# Edits to a minibinder against endoribonuclease YbeY

The target was endoribonuclease YbeY from Pseudomonadota.

Target sequence: MTISASNIEIQSVHRIPKSVSEDFIKDAILIAYNESRRVYDFDVSVNVRIVGIDEGTEINKEFKQKDAPTNVLAFVGDPDKENDLGIDAPSLGDIVVCYPVVEKESDELKKRVEYHFVNMIIHGFLHLMGYDHQDDQQEHEMNELTNKVLRSMMS

Starting binder sequence: MNISERKFKFLYGKKIGELIYLGSRMLESLEKYRKRIAELEKENPKSEEERKELKELKKKLKKLEKKFEELKEEMEENGALEIFLKLQ

Co-folded model of the target and the binder:
Amino acid sequence: MTISASNIEIQSVHRIPKSVSEDFIKDAILIAYNESRRVYDFDVSVNVRIVGIDEGTEINKEFKQKDAPTNVLAFVGDPDKENDLGIDAPSLGDIVVCYPVVEKESDELKKRVEYHFVNMIIHGFLHLMGYDHQDDQQEHEMNELTNKVLRSMMS
Amino acid sequence: MNISERKFKFLYGKKIGELIYLGSRMLESLEKYRKRIAELEKENPKSEEERKELKELKKKLKKLEKKFEELKEEMEENGALEIFLKLQ
Repeated sequence: MTISASNIEIQSVHRIPKSVSEDFIKDAILIAYNESRRVYDFDVSVNVRIVGIDEGTEINKEFKQKDAPTNVLAFVGDPDKENDLGIDAPSLGDIVVCYPVVEKESDELKKRVEYHFVNMIIHGFLHLMGYDHQDDQQEHEMNELTNKVLRSMMS
Repeated sequence: MNISERKFKFLYGKKIGELIYLGSRMLESLEKYRKRIAELEKENPKSEEERKELKELKKKLKKLEKKFEELKEEMEENGALEIFLKLQ
């Protein structure tokens, strides 16, 4: 496996559910990577940042030109370029999760917040791995993979 | 393009920002390789796995040192080197 827990950085600048440890988040990402169609033959890294409304709105405005926060954003890196330069653990990119938005959505959808939160992280990670959801087939594939990851973590 | 690269490009323009981002990533990698090599060179005797790791790391370090010098030359040509050095 060309990603390890030491190459997954989690920056929780906003609170997250107490039942969701950093190790749990890292395990979700490790499983998602191993189940992905695209794996790298060199070690890679990823950064996860959990933010509140103010920072989430600022990031979405600055980088996506939207004046409102969203649940999750993915900023895709260029690991092949970094690898060619000899950079250690080339970056897959960044996942930004706006926790208050995720919390509100979980209430509206009648889902456990822990489940919805980890779902958003897996979804963001799959975007870094090149998955997309622009049509029903692509969306189905991402949802099936996300569900497979979550089932693996519950066993 | 990740957040760090986007921020450098916003502050310093596309070309200078890219060079500063890559330079920072290379410098972090150099420090990691050098530290690990120093740790492995203290081990005596070394396992076969440790000997293989040491050989591979020395090869990676030599390649990265060459690439980093090339990047610093490009930084100087584009006016990025002084900015990069200040940020370190």

All structures and changes in binding were predicted by computation, and none was measured in the laboratory.

## Arg25 to Gln and Tyr33 to Leu

Both edits lay in binder helix 2. Arg25 formed a salt bridge with target Glu82, touched Ile87 and hydrogen-bonded to the Ala89 backbone, while Tyr33 bonded to the target's Gly86 backbone and rested against Asp88. The modelled interface deteriorated sharply. Gln25 kept only the Ile87 contact and Leu33 had no stable partner, so either edit could have been responsible.

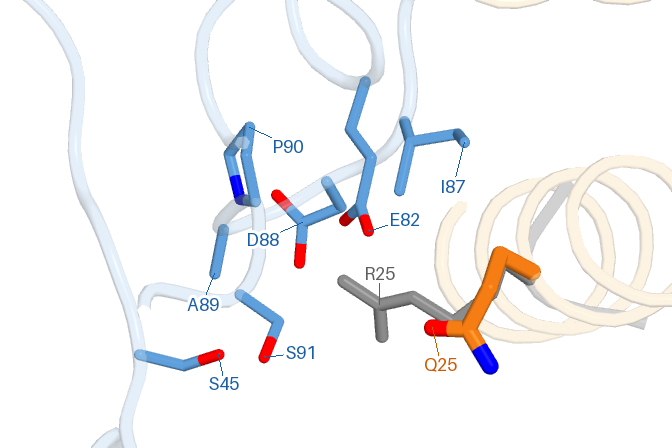
Arg25 to Gln, with the old side chain in gray, the new one in orange, and target residues including Glu82, Ile87 and Ala89 in blue. Each close-up shows one of several predicted models, with close polar atoms joined by dashes; the text follows the consensus of the predictions, so the two can differ.

## Arg25 to Tyr

Binder Arg25, the partner of target Glu82, was next changed on its own to Tyr. Predicted binding was much weaker, and the starting design remained the parent. The mutant could not be placed reliably on the target, so a poor fit of the bulky ring was only a conjecture.

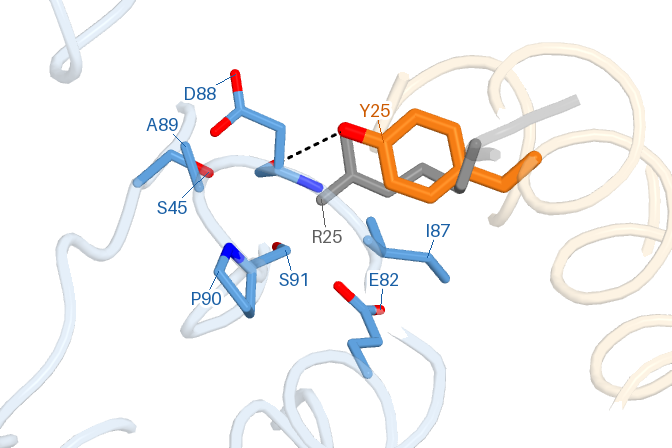
Arg25 to Tyr near target Glu82, Ile87 and Ala89.

## Leu64 to Ile

Leu64, which lay against target Gly86 from binder helix 3, became Ile. The calculation favored this mutant, and it became the parent. Ile64 kept the same contact, while binder Tyr33 gained a hydrogen bond to the target's Asp88 backbone. Branching closer to the main chain may have adjusted how the helices met this target loop.

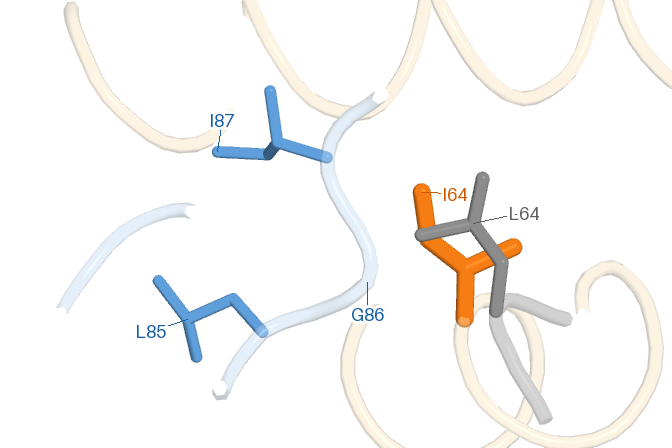
Leu64 to Ile beside target Leu85, Gly86 and Ile87.

## Phe10 to Tyr and Ser29 to Ala

Phe10 in binder helix 1 grazed target Glu62, while Ser29 in helix 2 sat against target Ile87 and Asp88 and hydrogen-bonded to the latter's backbone. The double mutant was a far poorer predicted binder. Tyr10 remained peripheral, but Ala29 lost the hydrogen bond, and binder Arg25 and Tyr33 each lost one to the same loop. This suggested, without isolating, a role for the serine hydroxyl.

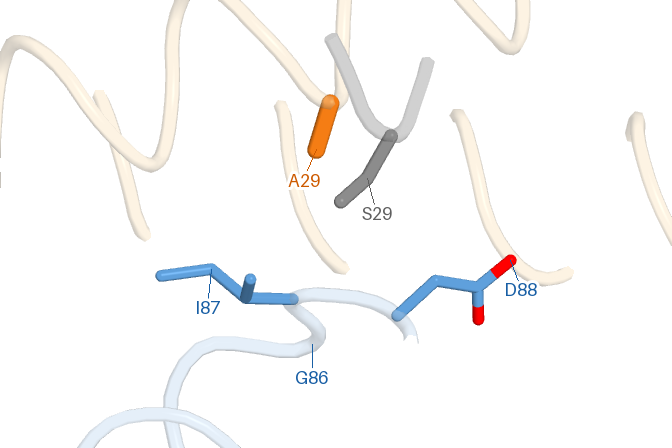
Ser29 to Ala beside target Gly86, Ile87 and Asp88.

## Lys7 to Val

Binder Lys7, in helix 1, made only glancing contact with target Phe63. Replacing it with Val left predicted binding essentially unchanged, and the parent was retained. Val7 had no lasting contact, consistent with a position that contributed little in this pose.

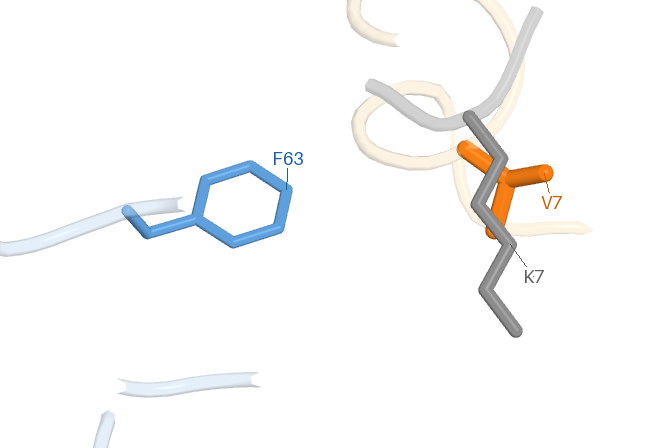
Lys7 to Val near target Phe63.

## Glu18 to Asp and Tyr33 to Gln

In binder helix 2, Glu18 formed a salt bridge with target Lys81, and Tyr33 bonded to the backbone of target Gly86 and Asp88. The calculation strongly disfavored the pair of edits. The shorter Asp18 lost the bridge, Gln33 only brushed the loop, and the binder shifted. Loss of the aromatic ring was a plausible cause, although the two effects were not separated.

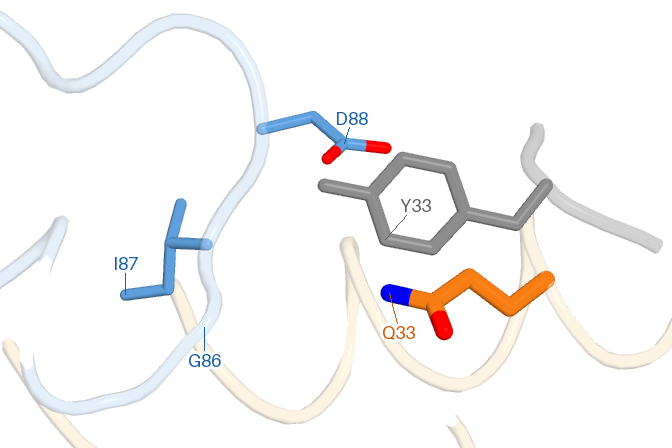
Tyr33 to Gln beside target Gly86, Ile87 and Asp88.

## Ile3 to Lys and Phe10 to Met

Ile3, in the binder's N-terminal loop, touched target Phe75 and Asp94 and bonded to the latter through its backbone. Binder Phe10 scarcely reached target Glu62. The modelled interface improved, and both edits were carried forward.

Lys3 made no stable contact, but Met10 settled against Glu58, Ile59, Glu62 and Phe63 on a target helix. Binder Ser4 also gained a hydrogen bond to target Asp94, and binder Arg6 reached target Ile59. The flexible, nonpolar methionine probably fitted this surface better than a rigid ring, though Lys3 may have contributed to the rearrangement.

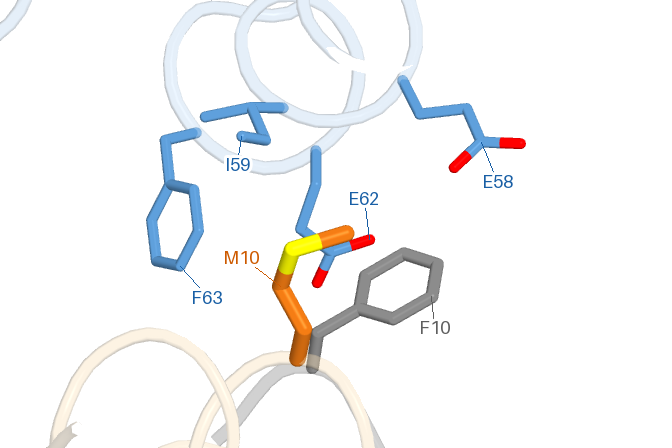
Phe10 to Met against target Glu58, Ile59, Glu62 and Phe63, with the old binder overlaid on the new pose.

## Arg25 to Asn and Lys67 to Met

Binder Arg25 engaged target Glu82, Ile87 and the backbone of Asp88 and Ala89, while Lys67 in helix 3 leaned on target Leu85. The mutant was about level with the parent in the calculation and was not kept. Met67 preserved the Leu85 contact, and Asn25 touched only Ile87. Either arginine's polar bonds were dispensable here or Met67 offset their loss; the contacts did not show which.

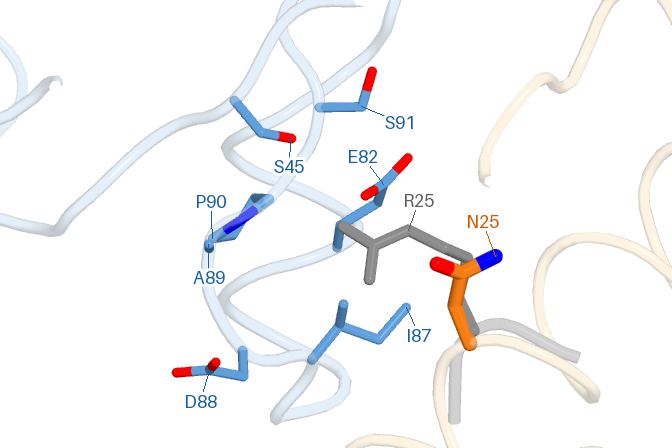
Arg25 to Asn near target Glu82, Ile87, Asp88 and Ala89.

## Lys7 to Val and Glu18 to Pro

Binder Lys7 now lay against target Arg49, bringing two positive charges together, and binder Glu18 still paired with target Lys81. The double mutant was a better predicted binder and became the parent. Neither new residue contacted the target steadily, but binder Ser4 gained contact with target Asp94 and binder Arg6 formed a salt bridge to it. Relief of repulsion could explain why Val7 was neutral earlier, when Lys7 had no such neighbor. The effect of Pro18 was not isolated.

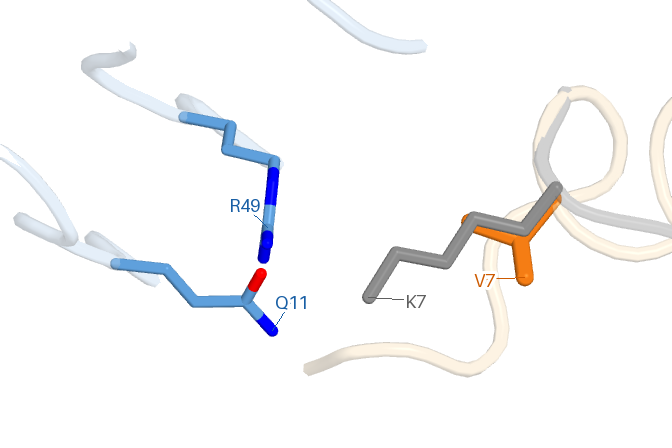
Lys7 to Val near target Gln11 and Arg49.

## Asn2 to Gln

Asn2, in the binder's N-terminal loop, hydrogen-bonded to target Gln11. Lengthening it to Gln made no clear difference to predicted binding, and the edit was dropped. Gln2 merely skimmed target Glu9, Gln11 and Asn47, suggesting that the original bond mattered little.

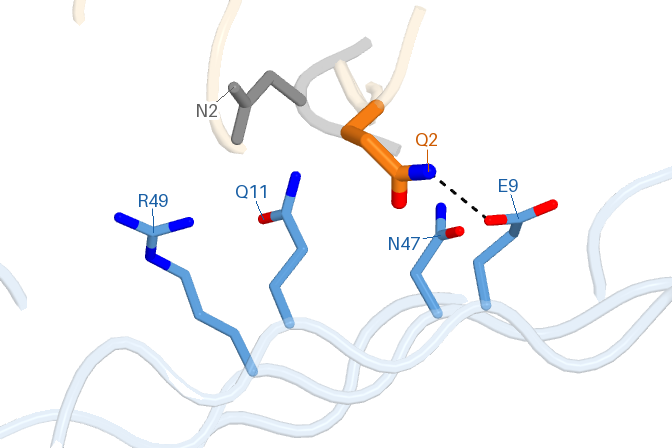
Asn2 to Gln near target Glu9, Gln11, Asn47 and Arg49.

## Met10 to Gln

Binder Met10, in contact with target Glu58, Ile59 and Phe63, was exchanged for the similarly sized but polar Gln. Predicted binding became far weaker. Gln10 only grazed target Glu62, and binder Ser4 and Arg6 lost contact with target Asp94 and Phe75, respectively. This single edit supported a role for methionine as a hydrophobic anchor for helix 1.

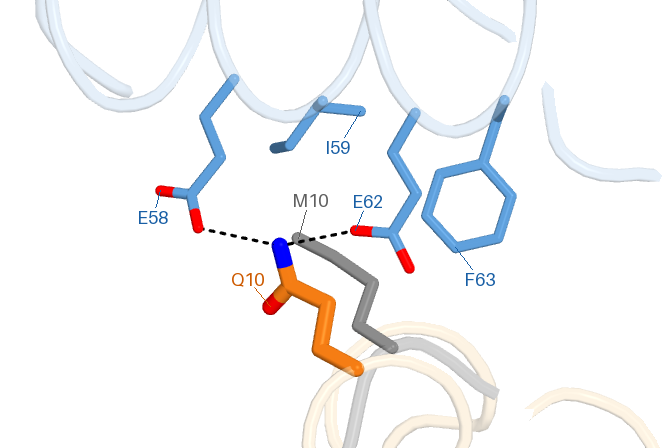
Met10 to Gln near target Glu58, Ile59, Glu62 and Phe63.

## Ser29 to Ala

Binder Ser29, bonded to the backbone of target Asp88, was this time changed to Ala alone. The modelled interface deteriorated greatly. Ala29 touched only target Ile87, the pose moved, and binder Ser4 parted from target Asp94. The hydroxyl therefore seemed to help hold the whole binder in register.

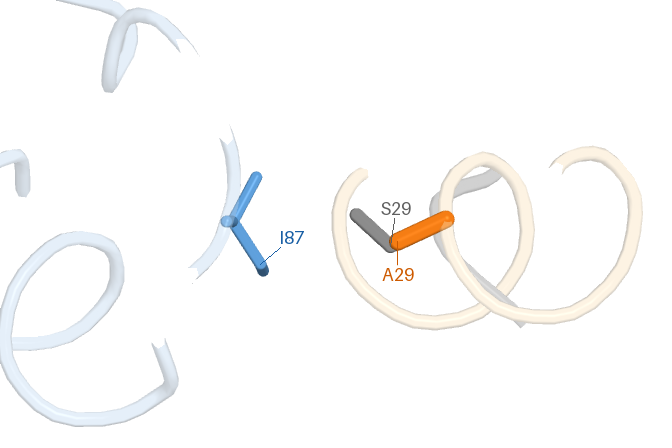
Ser29 to Ala beside target Ile87, with the old binder overlaid on the new pose.

## Met1 to Gln and Tyr21 to Leu

Binder Met1 had no stable partner, whereas Tyr21 in helix 2 lay against target Glu82 and hydrogen-bonded to it. This mutant was heavily disfavored by the calculation. Neither new residue held a contact, and the N-terminal region rearranged, bringing binder Glu5 near the like-charged target Glu82. Loss of the tyrosine was the likelier cause, though Gln1 could not be excluded.

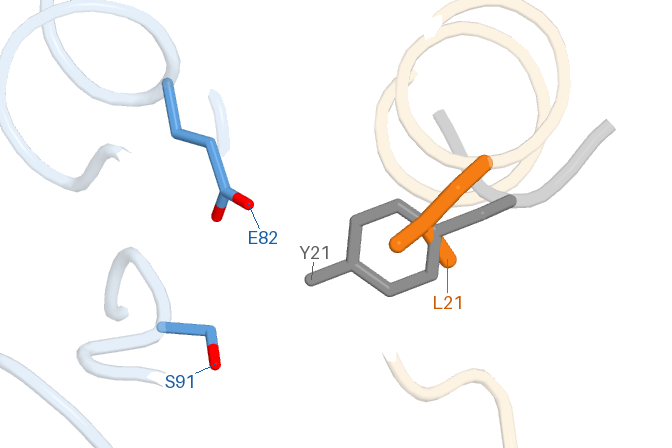
Tyr21 to Leu near target Glu82 and Ser91.

## Arg6 to Gln and Lys32 to Arg

Arg6 in binder helix 1 lay among target Ile59, Phe63, Phe75 and Val96 and formed a salt bridge with Asp94. Lys32 in helix 2 paired with target Asp88. A much poorer predicted binder resulted. Arg32 kept its salt bridge, but Gln6 only brushed target Phe75 and Val76. The loss probably arose at position 6, where arginine had supplied both nonpolar contact and a matching charge.

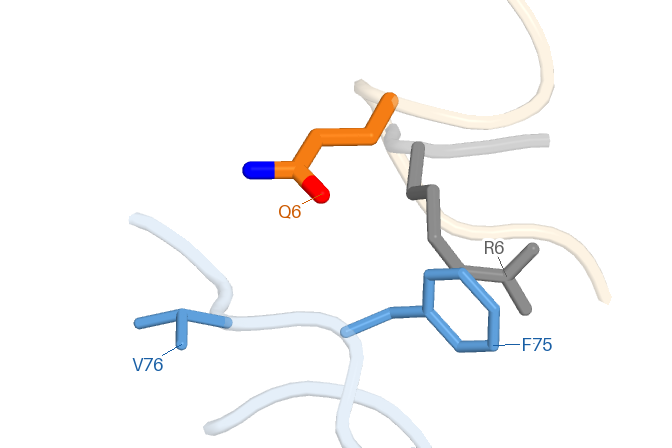
Arg6 to Gln near target Phe75 and Val76, with the old binder overlaid on the new pose.

## Leu22 to Ile and Lys32 to Phe

In binder helix 2, Leu22 touched target Leu85 and Lys32 formed a salt bridge with target Asp88. With both replaced, predicted binding weakened markedly. Ile22 reached target Glu82, Leu85 and Ile87, while Phe32 touched Asp88 but could not pair with its charge, and the pose shifted. Either the lost charge or the altered branching could have displaced the helix.

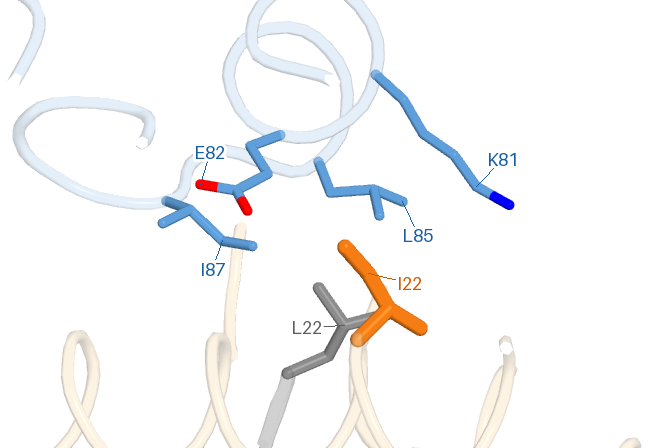
Leu22 to Ile among target Lys81, Glu82, Leu85 and Ile87.

## Tyr33 to Phe and Ser47 to Thr

Binder Tyr33 bonded to the backbone of target Gly86 and Asp88, while Ser47, in a binder loop, had no steady partner. The modelled interface was about as good as the parent's, and neither edit was kept. Thr47 stayed out of contact, and Phe33 still rested on Asp88 without the hydrogen bonds. The ring thus appeared to matter more than its hydroxyl.

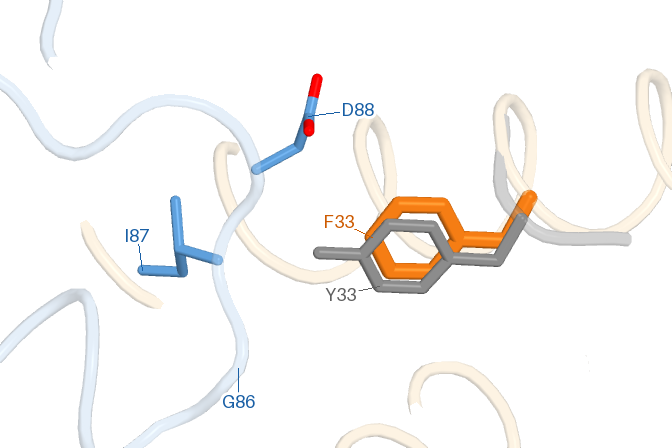
Tyr33 to Phe beside target Gly86, Ile87 and Asp88.

## Ser29 to Thr and Tyr33 to Phe

Binder Ser29 and Tyr33 both touched target Asp88 and bonded to its backbone. The calculation disfavored the double mutant by a wide margin. Thr29 kept serine's contacts and Phe33 stayed against Asp88, but binder Lys63 lost its hold on target Asn83 and Asp84. Because Phe33 had been tolerated in the preceding mutant, threonine's extra methyl group was the likely cause, although its own contacts did not explain why.

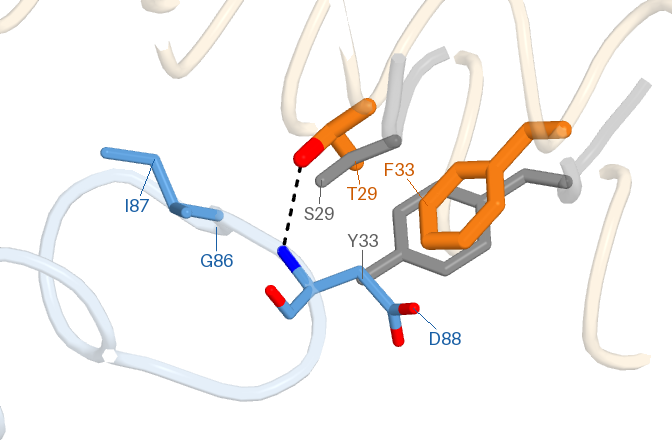
Ser29 to Thr and Tyr33 to Phe beside target Gly86, Ile87 and Asp88.

## The resulting design and the target's preferences

The best design carried Ile3 to Lys, Lys7 to Val, Phe10 to Met, Glu18 to Pro and Leu64 to Ile. It was a far better predicted binder than the starting design, and its interface was modelled with confidence.

Final binder sequence: MNKSERVFKMLYGKKIGPLIYLGSRMLESLEKYRKRIAELEKENPKSEEERKELKELKKKLKKIEKKFEELKEEMEENGALEIFLKLQ

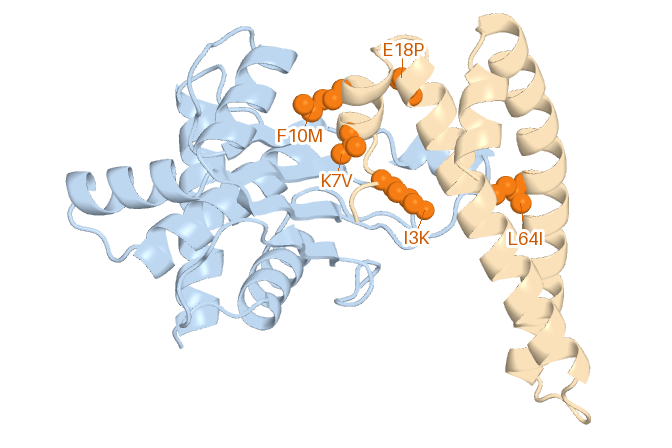
The final complex, with the target in pale blue, the binder in pale orange and the side chains that differ from the start as orange spheres.

The predictions favored a binder that held two regions of YbeY. At the target surface around Ile59, Phe63, Phe75 and Asp94, they favored a flexible hydrophobic residue at binder position 10 and a long, positive one at 6, supported by a hydrogen bond from Ser4. Along target Glu82 to Ala89, they favored a small hydroxyl-bearing serine at binder position 29 and isoleucine at 64, with Leu22 and Met26 covering the target's nonpolar Leu85 and Ile87. Paired edits also suggested tyrosine at 21, a positive charge at 32 and an aromatic ring at 33.

The calculation disfavored polar glutamine at binder position 10, tyrosine at 25, and alanine or probably threonine at 29. A positive charge at position 7 also appeared best avoided when it lay beside target Arg49.